# Fitting a minibinder to TonB

A binder for this site has to cover oily side chains while accommodating the polar groups among them, which give up water when buried. The target is the energy transducer TonB from an unclassified Massilia, and the binder is a 72-residue miniprotein. All structures and binding outcomes here are computed predictions rather than measurements.

Target sequence: MSRFEGFNRAGMLGLAALLAAGCAQMPEAPKAPDVRTKAVADFNTCAKPVYPQEARRFEQTGTVMLSFLIGTDGKVADSKILKSSGFRSLDQAAVVGISKCQFKPATLNGVPEQAWMQMQYVWTLQ

Starting binder: QKKTLDELVEEYFKDEDEQTKEIARKVAQWQFDKGQAIFPTFDENDSIEEKMKKGEKFQKKIKKIVKKYKKQ

The predicted pose of the binder on its target:
């Protein structure tokens, strides 16, 4: 049934003409949108950032906003402090601890790529 | 009646999408195990200040969940 539909009198002539005339002349298809996924931390692999002893003693707390460059291997390749907690020791301790995490890398069309990822760390006393 | 940590996350995050709930489950478990939490920002187009406000609200909810779980 489907073979005869593809082989009908008009279809066969049109098919042959299209293949012969159209293979090099077909309009370029619209580009499909890229599919991106973001990096995701594997929290089971993260070391607890170590509360600096003096920061704990003086009850320093705060939120640090960070950005990490996540490589295709899922490891941290670089880091930035986007907004300080107000205390350099807390900021640095968060960077050190989180840099030990493994990540699932970002992807472009299913292929891992290096990408920046923003994260927060909230220093609280328990 | 005791609830699992995941059940508490589902309860407290019931109005959120599944991606947010999945992050919350992982962060709650990590905070219970390690006492501190890291988490991604949720809305990349927000200002840094808005991202921090949303993150602090998220963390307060996680803290409530972990505290309730420990009390059971």
């Amino acid at each position: 049934m489907s073979r005869f539909e593809g082989f009908n009198r008009a279809g066969m002539l049109g098919l042959a003409a299209l293949l012969a005339a159209g293979c090099a002349q077909m309009p370029e298809a619209p580009k499909a949108p890229d599919v991106r996924t973001k990096a995701v931390a594997d929290f089971n692999t993260c070391a607890k950032p170590v509360y600096p002893q003096e920061a704990r003693r003086f009850e320093q707390t705060g939120t640090v906003m960070l950005s990490f460059l996540i490589g295709t291997d899922g490891k941290v390749a670089d880091s930035k402090i986007l907004k300080s907690s107000g205390f350099r020791s807390l900021d640095q301790a968060a960077v050190v601890g989180i840099s030990k995490c493994q990540f699932k890398p970002a992807t472009l069309n299913g292929v891992p790529e290096q990408a920046w990822m923003q994260m927060q760390y909230v220093w609280t006393l328990q | 009646q005791k609830k699992t940590l995941d059940e508490l996350v589902e309860e407290y995050f019931k109005d959120e999408d599944e991606q947010t709930k999945e992050i919350a489950r992982k962060v709650a478990q990590w905070q219970f195990d390690k006492g501190q939490a890291i988490f991604p920002t949720f809305d990349e187009n927000d200002s840094i200040e808005e991202k921090m406000k949303k993150g602090e609200k998220f963390q307060k909810k996680i803290k409530k969940i972990v505290k309730k779980y420990k009390k059971q």

The binder lays a short strand beside the target's Gln120 to Val122, with its second helix over the target's Phe43 and its third over the target's Met65. Every replacement is in the binder, and each variant is compared with the baseline, the best design so far.

## The strand and its flanking helices

Should Phe39 to Arg be considered a gain-of-binding variant? No, it is predicted to lose a great deal of binding. In the baseline, this strand residue pairs its backbone with the target's Gln120 and rests its ring against Gln120 and Val122. The variant has no reliable modelled pose, so the cause is unclear, though the ring's packing may matter in this setting.

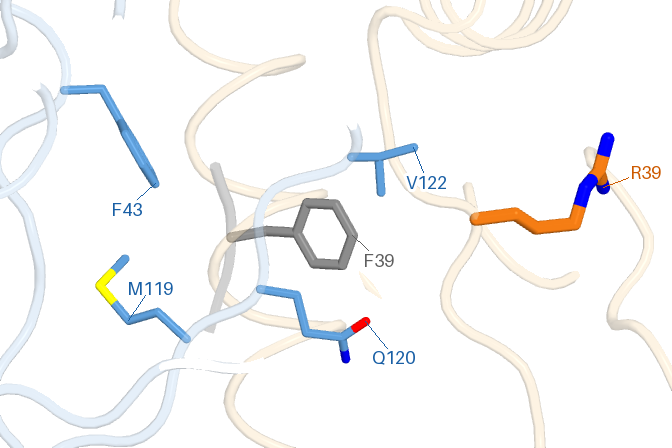
Phe39 to Arg, laid onto the baseline pose near the target's Gln120 and Val122, with the old side chain gray, the new one orange and target residues blue. Here and below, any dashes link polar atoms that lie close in one sampled model; only those that persist from model to model count as bonds in the text.

Does Trp30 to Arg, together with Met52 to Gln, compromise binding? Yes, binding is predicted to weaken. Trp30, on the second helix, covers the target's Phe43 and Cys46, while Met52, on the third, lies against the target's Thr63, Met65 and Lys83. The variant cannot be placed with confidence. Both replacements make a packing residue more polar, and either could be responsible.

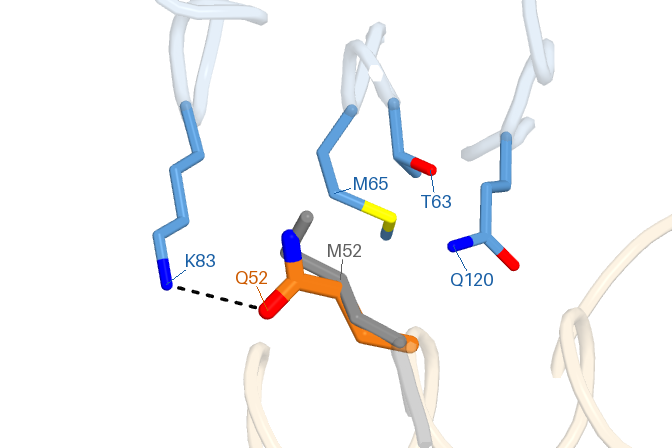
Met52 to Gln beside the target's Thr63, Met65 and Lys83.

Is weaker binding predicted for Ile38 to Glu with Lys51 to Leu? Yes, much weaker binding is predicted. Ile38 reaches from the strand to the target's Cys46, Ile98 and Tyr121, and Lys51 hydrogen-bonds to the target's Gln118. No dependable pose emerges. Burying a carboxylate among oily groups is plausibly costly, but leucine also removes a hydrogen-bond donor, and the effects cannot be separated.

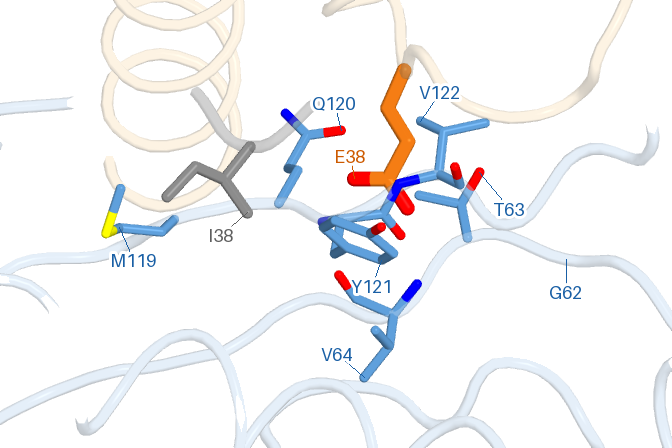
Ile38 to Glu, laid onto the baseline pose near the target's Met119, Tyr121 and Val122.

## The face of the third helix

Is Lys51 to Phe positive, negative or null for predicted affinity? Negative, most likely. Lysine lays its carbon chain against the target's Met65 and hydrogen-bonds to Gln118, while its backbone bonds to the target's Gln120. The variant's placement is uncertain, but a phenyl ring presumably cannot supply both the flexible chain and the polar tip.

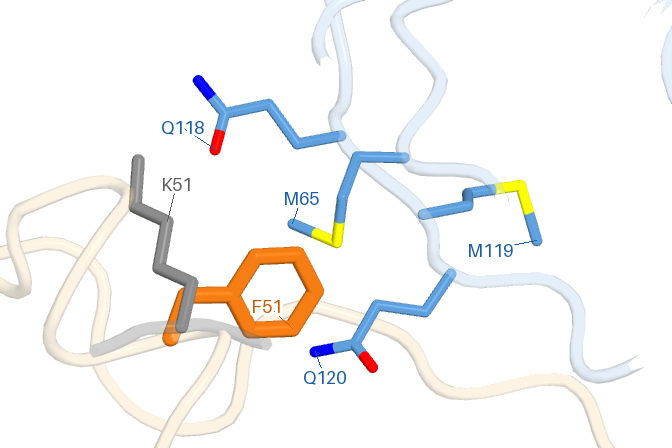
Lys51 to Phe among the target's Met65, Gln118 and Gln120.

Is the Lys51 to Ile variant expected to bind more tightly or more loosely than the baseline? More loosely, by prediction, and again without a settled pose. Isoleucine is smaller than phenylalanine but likewise has no side-chain donor for the target's Gln118, which suggests that the trouble goes beyond ring size.

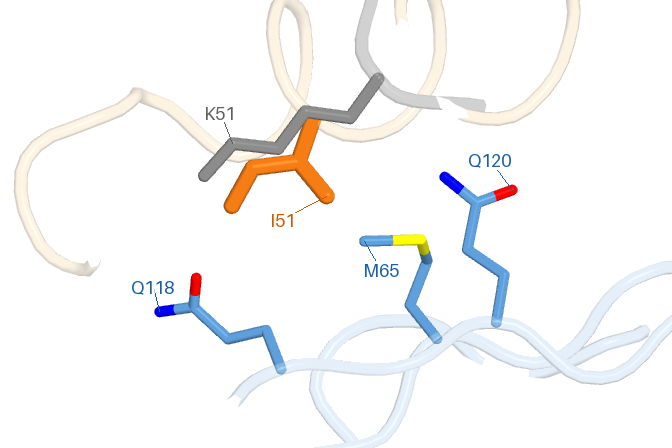
Lys51 to Ile near the target's Met65, Gln118 and Gln120.

Is Gly55 to Asn expected to keep, gain or lose binding? It is expected to lose binding. Gly55, one helical turn along, only grazes the target's Gln120. Adding a side chain may crowd the helix against the target, although the variant's pose is too uncertain to show this.

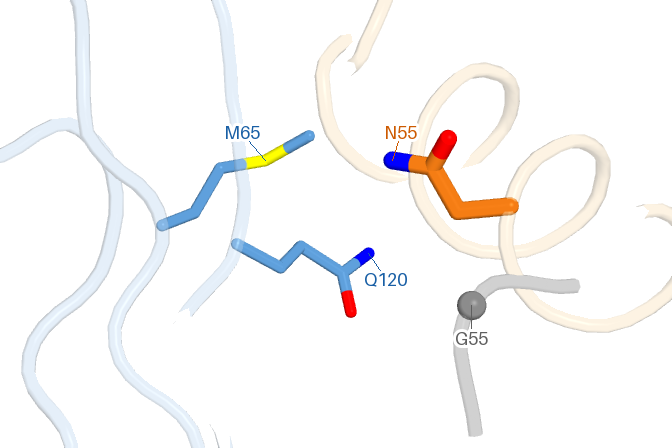
Gly55 to Asn near the target's Met65 and Gln120.

## The strand, its loops and their neighbors

Do Lys34 to Asp, Gln36 to Pro and Ala37 to Asp together make a gain-of-binding variant? No, a large loss is predicted. These residues lead from the second helix into the strand. Lys34 makes a backbone hydrogen bond to the target's Lys48, Gln36 lies against the target's Tyr121, and Ala37 brushes that same ring. With no trustworthy pose, the cause could be proline's restricted backbone, the added negative charge, or both.

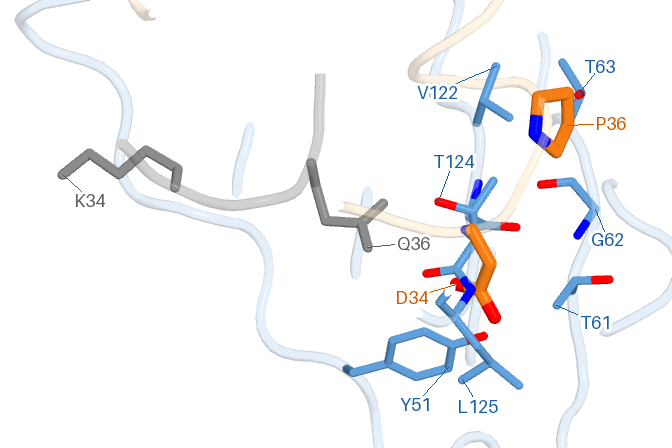
Gln36 to Pro and Lys34 to Asp, laid onto the baseline pose near the target's Tyr51, Val122, Trp123 and Thr124.

Does Thr41 to Ser compromise binding? No, it is a large predicted improvement, and this variant becomes the baseline. Thr41, in the loop just past the strand, leans on the target's Met65 and Gln118. Serine leaves Met65 but stays against Gln118, pairs backbones with it and hydrogen-bonds to the target's Gln120. At the strand's other end, the binder's Ala37 now pairs with and packs against the target's Val122.

Removing a methyl group seems to let the strand settle along more of its length. That apparently outweighs the contacts lost between the binder's Ile38 and the target's Cys46, and between the binder's Glu56 and the target's Thr63.

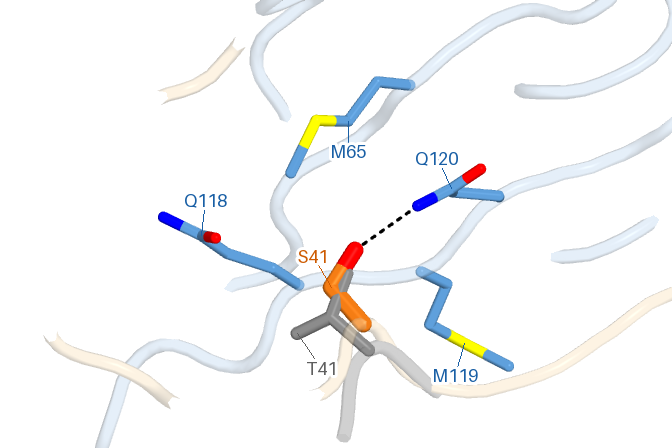
Thr41 to Ser beside the target's Met65, Gln118 and Gln120.

Is weaker binding expected from Trp30 to Leu with Phe39 to Tyr? Yes, far weaker binding is expected. Leucine only skims the target's Phe43, where tryptophan covers both Phe43 and Cys46. Tyr39 retains the backbone pairing and the contact with the target's Val122 but stops packing against Gln120, and the binder's Gln36 leaves the target's Tyr121. Losing the broad indole is a plausible cause, though it is not isolated.

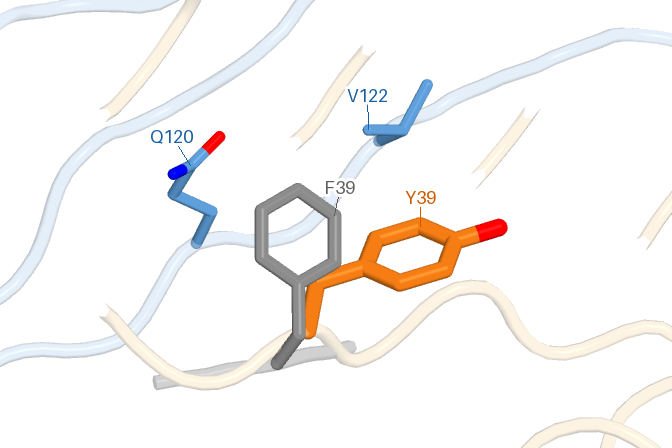
Phe39 to Tyr beside the target's Gln120 and Val122.

How does Lys26 to Leu with Ser41 to Tyr rate for predicted affinity? Strongly negative, most likely. On the second helix, Leu26 touches the target's Phe43 as lysine does. Tyr41 keeps the backbone pairing with the target's Gln118 and reaches Met65, but gives up the hydrogen bond to Gln120. The binder's Ile23 gains contact with the target's Val40, while its Gln36 loses Tyr121. Bulk at position 41 may disturb the strand, though Leu26 could also contribute.

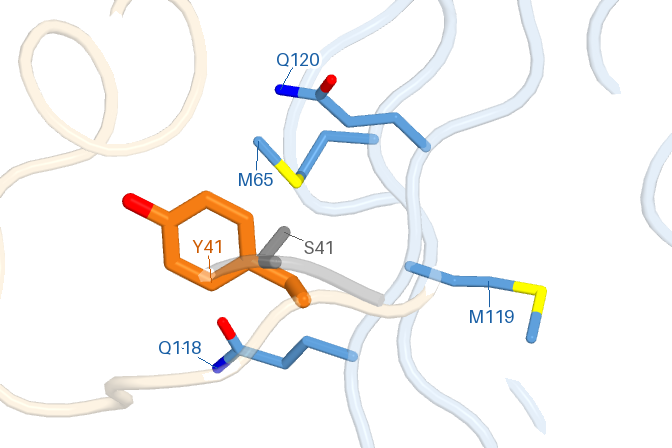
Ser41 to Tyr near the target's Met65, Gln118 and Gln120.

Is the Ile38 to Pro variant expected to bind more tightly or more loosely? Much more loosely, according to the prediction. In this baseline, Ile38 nestles among the target's Phe43, Ile98, Met119 and Tyr121. The variant finds no convincing pose. Proline has less reach and lacks a backbone NH, so it probably harms both the packing and the strand.

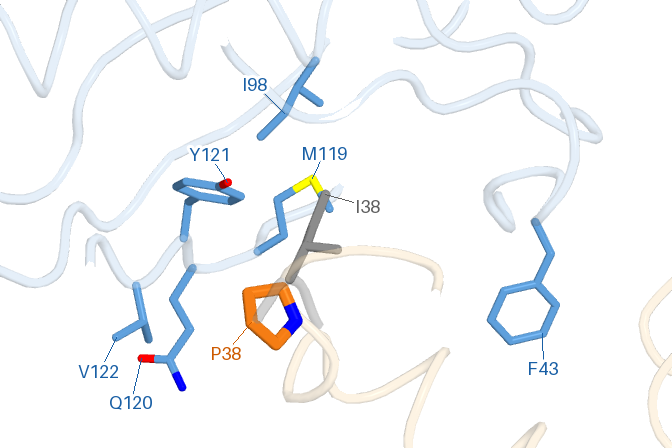
Ile38 to Pro among the target's Phe43, Ile98, Met119 and Tyr121.

Is Lys51 to Met expected to keep, gain or lose binding? It is expected to lose a great deal. Methionine resembles lysine's flexible chain and could in principle lie against the target's Met65, yet no firm pose results. Together with the other replacements here, this points to the charged amine, which bonds to the target's Gln118, as the important feature.

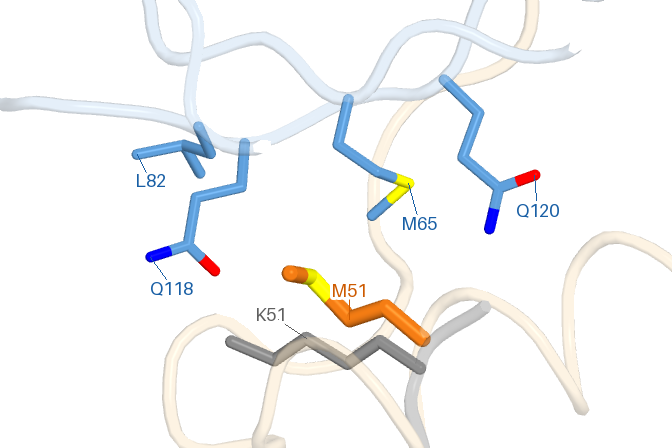
Lys51 to Met near the target's Met65, Leu82, Gln118 and Gln120.

Should Phe39 to Ser with Glu44 to Tyr be considered a gain-of-binding variant? No, it is predicted to lose binding. Ser39 still pairs with the target's Gln120 but no longer reaches Val122. In the loop, Tyr44 trades a salt bridge to the target's Lys38 for packing on Met117 and Gln118 and a hydrogen bond to the Gln118 backbone. The binder's Phe42 picks up a backbone bond to that lysine, but its Ile38 loses the target's Ile98 and its Ser41 loses the bond to Gln120. The loop's new contacts may come at the strand's expense.

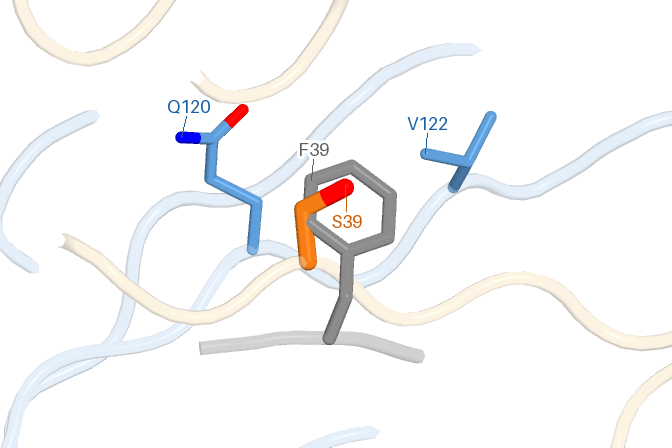
Phe39 to Ser beside the target's Gln120 and Val122.

## The two faces of the strand and the rim

Do Ala37 to Phe, Ile38 to Met and Gln59 to His compromise binding? No, they bring a predicted improvement, and all three enter the baseline. Phe37 preserves the pairing and packing with the target's Val122, and His59, on the third helix, now presses on that valine where glutamine only grazes it. Met38 keeps isoleucine's partners and adds the target's Cys46. Ser41 loses its packing on the target's Gln118 and its bond to Gln120. Fuller coverage on both faces of the strand may explain the gain, but no single replacement can be credited.

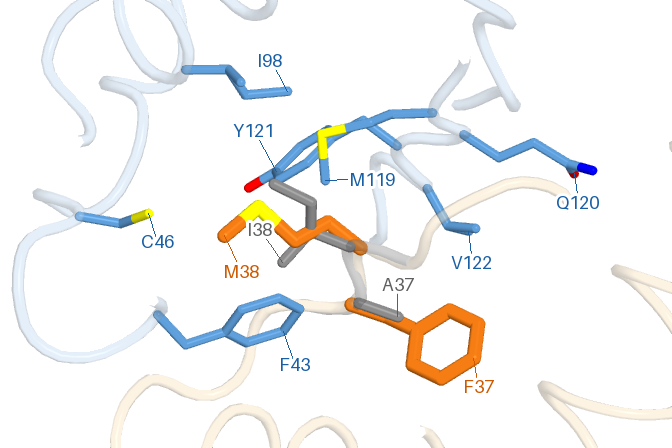
Ile38 to Met and Ala37 to Phe with the target's Phe43, Cys46, Ile98, Tyr121 and Val122.

Is weaker binding predicted for Lys26 to Phe with Ser41 to Asn? Yes, weaker binding is predicted. Phe26 packs against the target's Phe43, which lysine by now hardly meets. Asn41 keeps the backbone pairing, packs against the target's Gln118 and Gln120, and hydrogen-bonds to the latter. However, the binder's Trp30 loses Phe43 and its His59 loses the target's Val122. The new contacts appear to displace more useful ones.

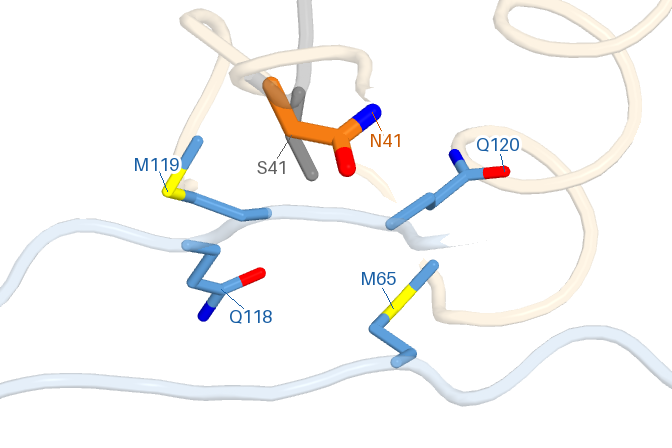
Ser41 to Asn beside the target's Gln118 and Gln120.

Is Lys34 to His with Phe39 to Arg positive, negative or null for predicted affinity? Positive, most likely, and both replacements are carried forward. His34 packs against the target's Lys48 in place of a backbone hydrogen bond. Arg39 retains the pairing with the target's Gln120 but not the packing. The binder's Gly35 and Gln36 gain hydrogen bonds to the target's Thr124, while Gln36 gives up packing on Lys48 and a bond to Tyr121, and the binder's Val27 leaves the target's Phe43.

Arg39 alone is predicted to be strongly unfavorable in the starting design, so context evidently matters. With Phe37 and His59 covering the target's Val122, the ring at 39 may be dispensable, though His34 could account for the gain.

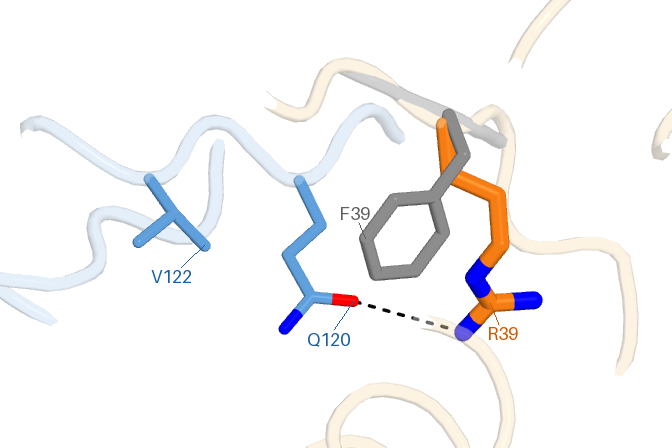
Phe39 to Arg beside the target's Gln120 and Val122.

Is the Glu44 to Gln variant expected to bind more tightly or more loosely? Neither; it is predicted to bind about as well, and the baseline stands. Glu44 no longer has a steady partner on the target, and glutamine finds none, so removing the charge probably changes little.

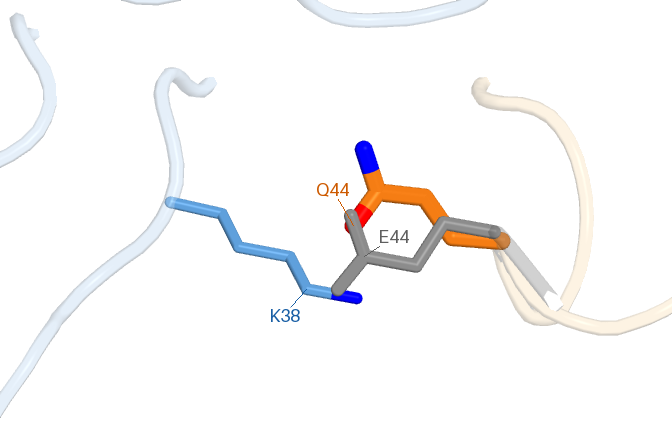
Glu44 to Gln near the target's Lys38.

## The whole interface

The best design carries Lys34 to His, Ala37 to Phe, Ile38 to Met, Phe39 to Arg, Thr41 to Ser and Gln59 to His. It is predicted to bind far better than the starting design, and its interface is modelled with confidence.

Final binder: QKKTLDELVEEYFKDEDEQTKEIARKVAQWQFDHGQFMRPSFDENDSIEEKMKKGEKFHKKIKKIVKKYKKQ

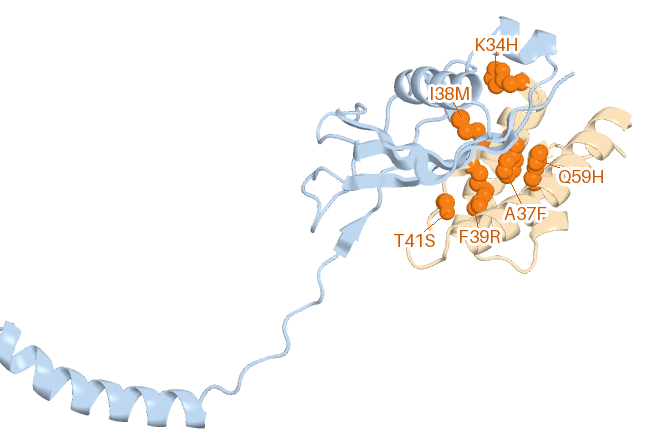
The final complex, with the target pale blue, the binder pale orange and the side chains that differ from the start as orange spheres.

The predictions favor a binder strand whose positions 37, 39 and 41 pair backbones with the target's Val122, Gln120 and Gln118. Position 41 does best with a small serine, while the side chain that suits 39 depends on its surroundings. Position 38 calls for a hydrophobic side chain such as methionine, reaching the target's Phe43, Cys46, Ile98, Met119 and Tyr121.

Around the strand, the favored design keeps the broad ring of Trp30 over the target's Phe43 and Cys46, and sets rings at 37 and 59 against the target's Val122. On the third helix, it keeps Lys51 for the target's Met65 and Gln118, Met52 for packing, and glycine at 55.

The predictions argue against nonpolar replacements at 51, proline at 38 and asparagine at 55. Less directly, since these come with other replacements, they discourage charge at 38, bulk at 41 and loss of the tryptophan at 30.